Fitting a nanobody to a charged face of a four-helix bundle

This site on a four-helix bundle protein from Bacteroidota mixes acidic and basic side chains with a little exposed hydrophobic surface. Covering charged groups strips away their water, so a binder has to supply polar partners while still packing closely. All structures and binding changes here are computed, not measured in the lab.

Target sequence: MYTYNFEKLEIWQLSKNLTVMIYNTTKDFPDSEKFGITNQLRRAAVSIPTNIAEGVNKTSEKERSRYLQIAYGSSMEVISLLLISNELNYIYSEDLEKCRIIINEISNKINAYNRKLNTHSKS

Starting nanobody: QVQLVESGGGLVRTGGSLRLSCAASGSTFSIDKFKWYRQAPGLQREWIATIYSSGKVRYASSVEGRFTGSRENEETVYLYLNNLEPEDTAVYYCEVFIYALVKPYWGQGTQVTVSS

Numbering runs sequentially along each chain, not by an antibody scheme. Each variant is built on the incumbent, the best design so far, and compared with it.

F97D replaces the CDR3 phenylalanine that rests on target Val20, Met21 and Asn24. So, the variant versus the incumbent: predicted binding is far weaker. No reliable pose emerges, plausibly because a small, charged side chain makes a poor cover for valine and methionine.

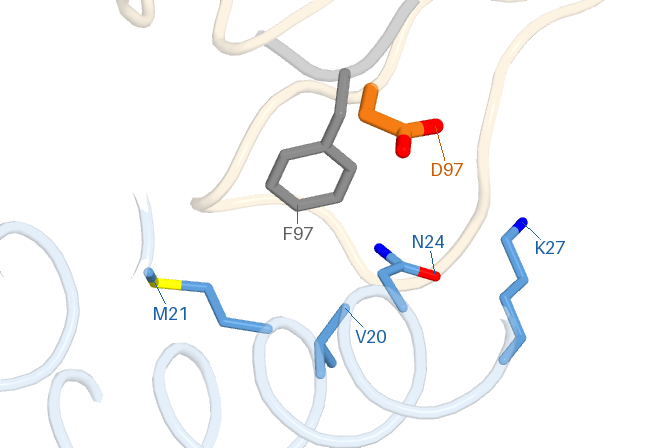
F97D with target Val20, Met21, Asn24 and Lys27; the old side chain is gray, the new one orange and target residues blue. These views use one predicted model apiece and draw its polar contacts as dashes; the discussion ignores those that don't recur across predictions.

S54Y/V57I changes CDR2, where Ser54 hydrogen-bonds to target Glu94 and Val57 grazes target Tyr92. Honestly, the prediction looks like a step backward. Tyr54 lies against both target residues without the hydrogen bond, and Ile57 makes no lasting contact. Either replacement could be responsible.

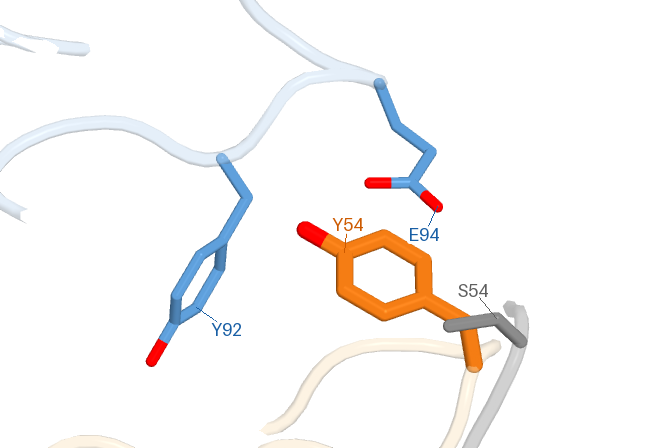
S54Y with target Tyr92 and Glu94.

R58L/F97R replaces the Phe97 ring along with CDR2's Arg58, which pairs with target Asp28, hydrogen-bonds to the Tyr90 backbone and leans on Tyr90 and Tyr92. So here's the deal: modelled binding is far worse. There is no trustworthy pose, perhaps because a charge partner disappears while a new charge faces hydrophobic surface.

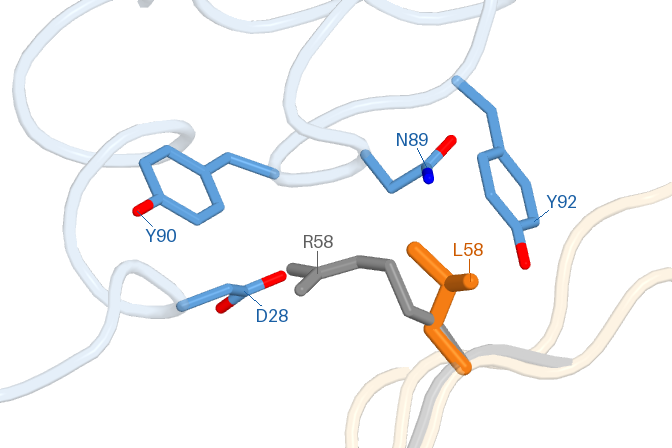
R58L laid onto the incumbent's pose, with target Asp28, Tyr90 and Tyr92.

F97L/Y99Q changes two CDR3 rings that share target Met21; Tyr99 also touches target Lys98 and hydrogen-bonds to Asp95. The computed verdict: strongly detrimental. No dependable pose forms, suggesting that at least one ring supplies important packing.

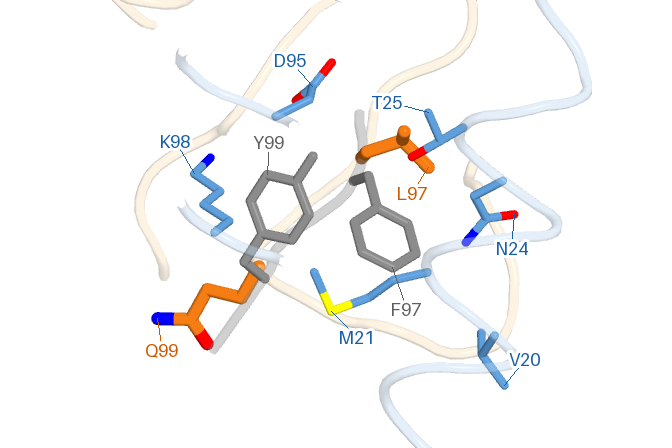
F97L/Y99Q with target Val20, Met21, Asn24, Asp95 and Lys98.

K56Y/E95S alters CDR2's Lys56, which touches target Tyr92 and pairs with Glu94, and CDR3's Glu95, which bonds to target Asn24 and Lys27. Against the incumbent, predicted binding is about the same. Tyr56 keeps the Tyr92 contact, Ser95 disengages, and binder Ser53 takes over Ser54's hydrogen bond to Glu94. The lost salt bridges seem dispensable, or else are compensated.

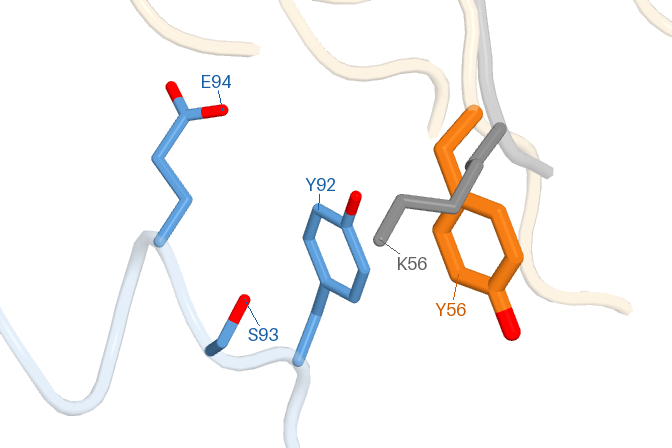
K56Y with target Tyr92, Ser93 and Glu94.

Y99F removes the hydroxyl through which Tyr99 bonds to target Asp95. Honestly, this looks like a predicted setback. The ring still covers target Met21 and Lys98, but the bond is gone and binder Asp32 now sits near Asp95, like charge against like. The hydroxyl probably helps satisfy that target carboxylate.

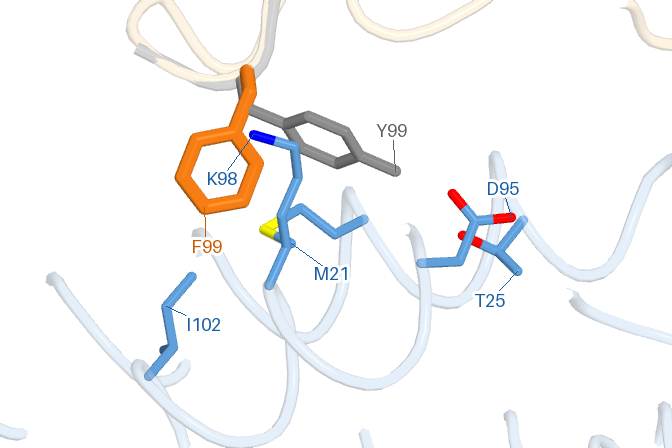
Y99F with target Met21, Asp95 and Lys98.

K56R/R58K swaps the CDR2 bases: Lys56 meets target Tyr92 and Glu94, while Arg58 meets target Asp28, Tyr90 and Tyr92. Here's the deal: it is predicted to bind better, and becomes the incumbent. Arg56 preserves the lysine's contacts, and Lys58 keeps the Tyr90 backbone bond but touches Asp28 without a salt bridge. Binder Lys33 and Trp47 gain hydrogen bonds to target Asn24 and Asp28, respectively, so the pair may let neighboring polar groups fit better.

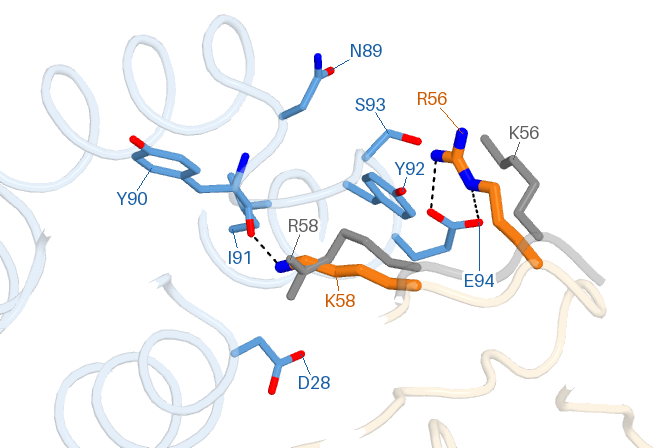
K56R/R58K with target Asp28, Tyr90, Tyr92 and Glu94.

F34W enlarges a CDR1 residue with no persistent target contact. The computed verdict: inconsequential. Tryptophan does not engage the target either, which probably explains the indifference.

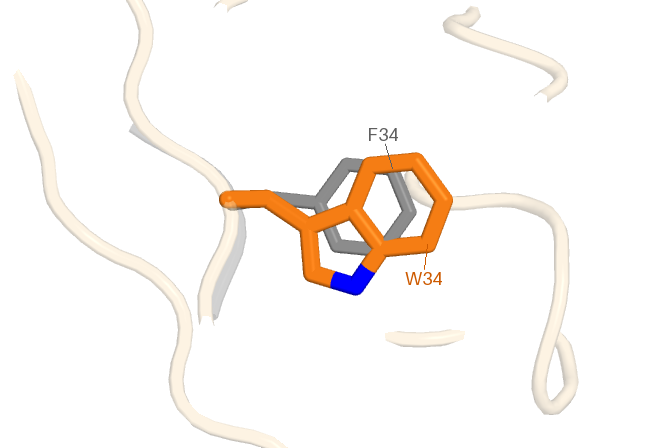
F34W, with no target residue near enough to draw.

K58E/F97S replaces Lys58, which meets target Asp28, Tyr90 and Tyr92, and Phe97, here over target Met21 and Asn24. Versus the incumbent, expected binding is far weaker. No credible pose remains. Glutamate could repel Asp28 and serine covers little surface, but their effects cannot be separated.

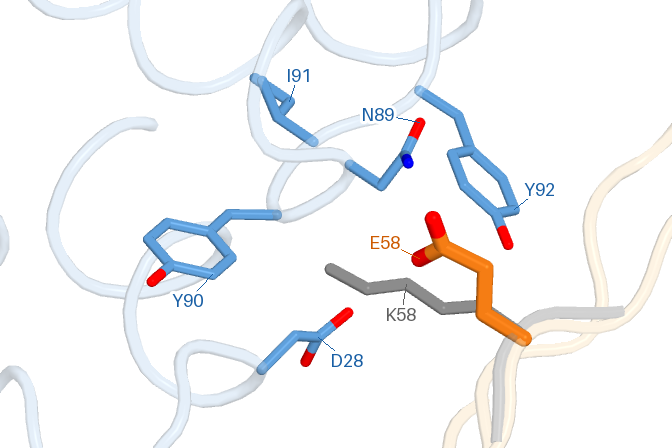
K58E laid onto the incumbent's pose, with target Asp28, Tyr90 and Tyr92.

S30P/L101I changes a residue each in CDR1 and CDR3, neither in regular contact with the target. Honestly, the prediction looks like an improvement, and both replacements carry forward. The new residues also stay off the target, but binder Lys58 gains a salt bridge to target Asp28, and binder Val102 reaches target Met21. Proline and beta-branched isoleucine restrict the backbone, so either might help position the loops.

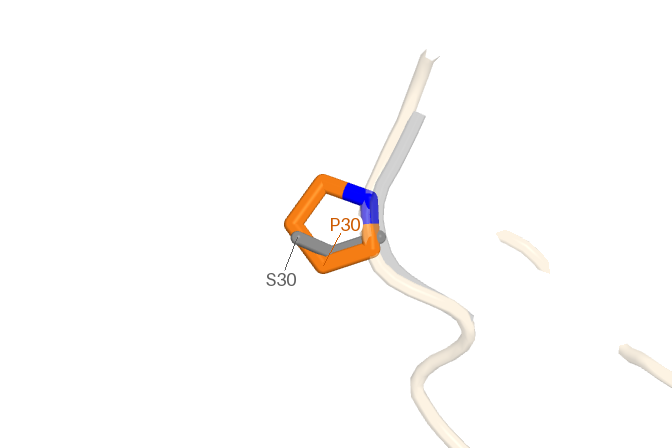
S30P, with no target residue near enough to draw.

S54D/K58R replaces the serine bonded to target Glu94 and the lysine paired with target Asp28. So here's the deal: modelled binding is worse. Arg58 keeps the salt bridge and adds bonds to the target backbone, but Asp54 disengages and binder Asp32 ends up near Glu94. Crowding of acids is a plausible cause, though arginine may contribute.

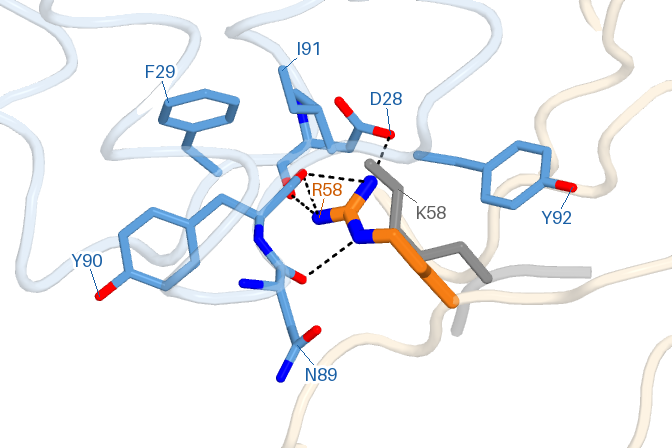
K58R with target Asp28, Asn89, Tyr90 and Tyr92.

P104G replaces a CDR3 proline that has no sustained target contact. The computed verdict: beneficial, making this the incumbent. Glycine stays off the target too, while the binder's framework Trp47 gains packing against target Lys27. A freer backbone might help, but the contacts do not clearly explain the gain.

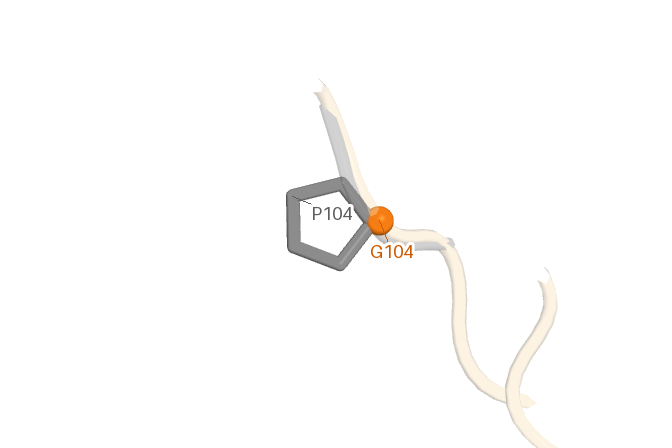
P104G, with no target residue near enough to draw.

F97L, on its own, replaces the ring over target Val20, Met21 and Asn24. So, against the incumbent: predicted binding is far weaker. Even hydrophobic leucine yields no reliable pose, suggesting that the ring's size and flat shape matter.

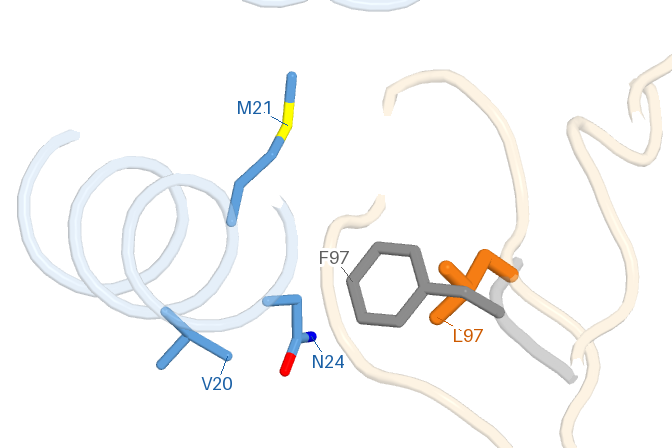
F97L with target Val20, Met21 and Asn24.

Y52S shortens the CDR2 tyrosine that lies along target Glu94 and Asp95 and hydrogen-bonds to the latter. Honestly, the prediction looks like a big step backward. Ser52 bonds to Glu94 instead, while binder Lys35 loses its salt bridge to target Asp28, and binder Tyr37 and Trp47 leave target Lys27. The ring probably braces the wider interface.

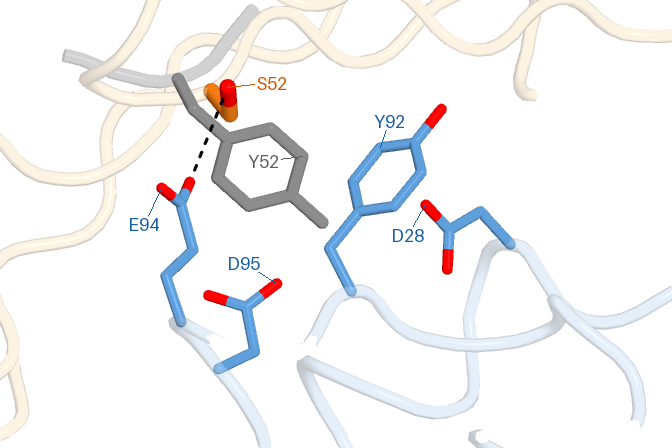
Y52S with target Asp28, Tyr92, Glu94 and Asp95.

S54T adds a methyl group to the serine bonded to target Glu94. Here's the deal: expected binding is about the same, so serine stays. Threonine keeps the bond and rests against Glu94, so either small hydroxyl side chain seems adequate.

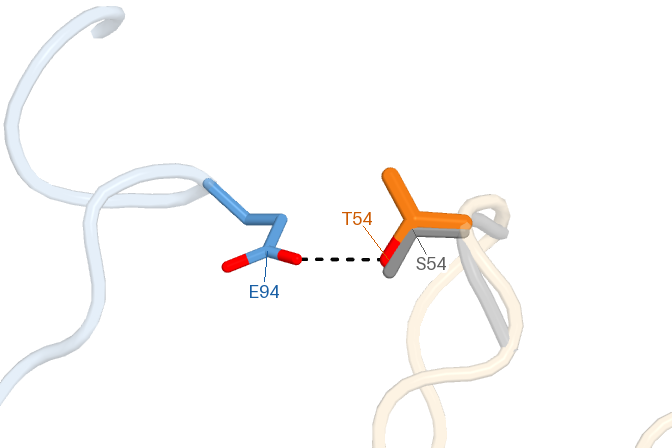
S54T with target Glu94.

T50Y enlarges the CDR2 threonine that hydrogen-bonds to target Asp28. The computed verdict: strongly detrimental. Tyrosine keeps that bond and adds packing, but binder Lys33 and Lys35 lose hydrogen bonds to target Asn24, and Lys35 approaches the positive target Lys27. The extra bulk likely pushes the polar network out of register.

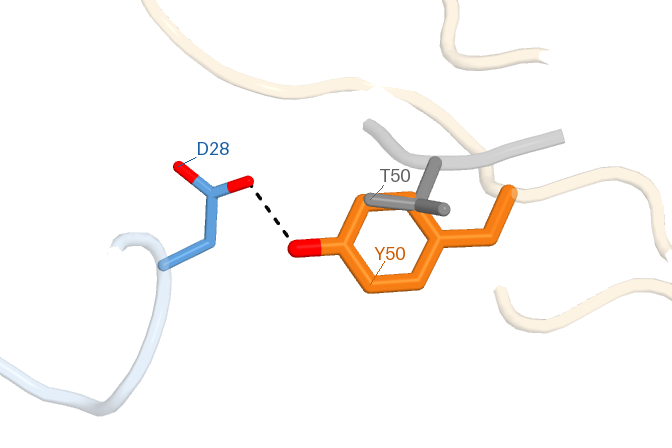
T50Y with target Asp28.

Y99D replaces the tyrosine that spans target Met21 and Lys98 and bonds to Asp95. Versus the incumbent, modelled binding is far weaker. Aspartate gains a salt bridge to Lys98, which apparently cannot repay the lost Met21 packing and Asp95 bond.

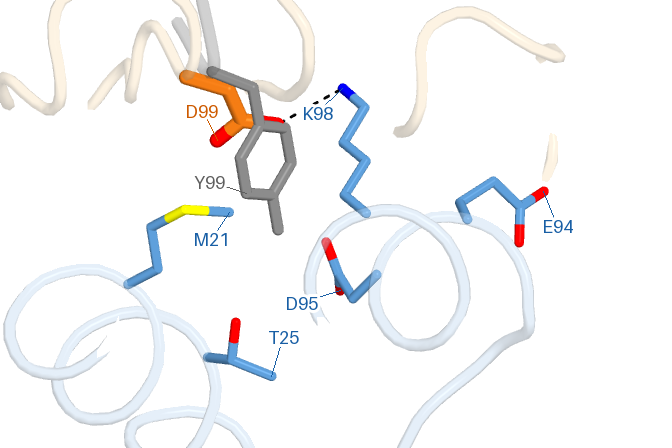
Y99D with target Met21, Asp95 and Lys98.

Y52Q/K58E replaces the ring along target Glu94 and Asp95 and the lysine paired with target Asp28. Honestly, this looks like a large predicted loss. No convincing pose emerges; missing ring packing and repulsion from Asp28 are both reasonable suspects.

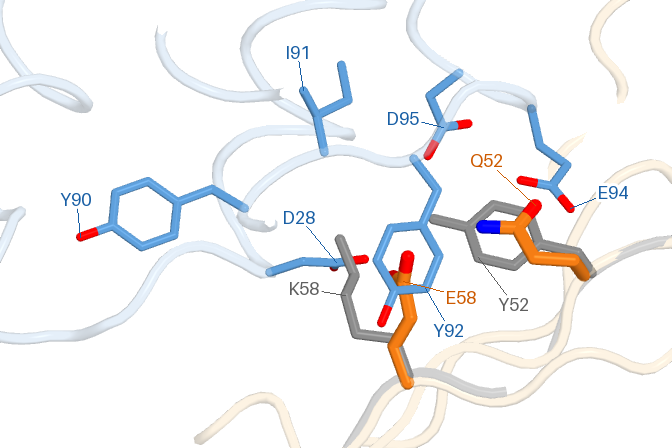
Y52Q/K58E laid onto the incumbent's pose, with target Asp28, Tyr92, Glu94 and Asp95.

The best design overall is S30P/K56R/R58K/L101I/P104G, with a confidently modelled interface and far better predicted binding than the start.

Final sequence: QVQLVESGGGLVRTGGSLRLSCAASGSTFPIDKFKWYRQAPGLQREWIATIYSSGRVKYASSVEGRFTGSRENEETVYLYLNNLEPEDTAVYYCEVFIYAIVKGYWGQGTQVTVSS

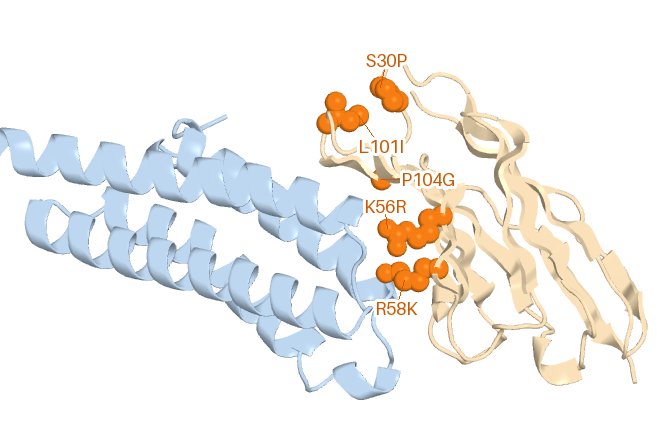
The final complex, with the target pale blue, the binder pale orange and side chains that differ from the start as orange spheres.

The predictions favor three aromatic supports on the binder: Phe97 over target Val20, Met21 and Asn24, Tyr99 across target Met21 and Lys98, and Tyr52 along target Glu94 and Asp95. Both tyrosines also hydrogen-bond to Asp95. Every tested loss of one of these rings is very costly.

Around them, the favored binder meets the target's acids with bases and small hydroxyls: Lys35, Thr50 and Lys58 at target Asp28, Lys33 at target Asp95, and Arg56 plus serine or threonine at 54 beside target Glu94. Loop replacements outside the contact surface can help too. The predictions argue against a bulky ring at binder position 50, acids at 97 or 99 and, less certainly because they come only in paired replacements, acids at 54 or 58.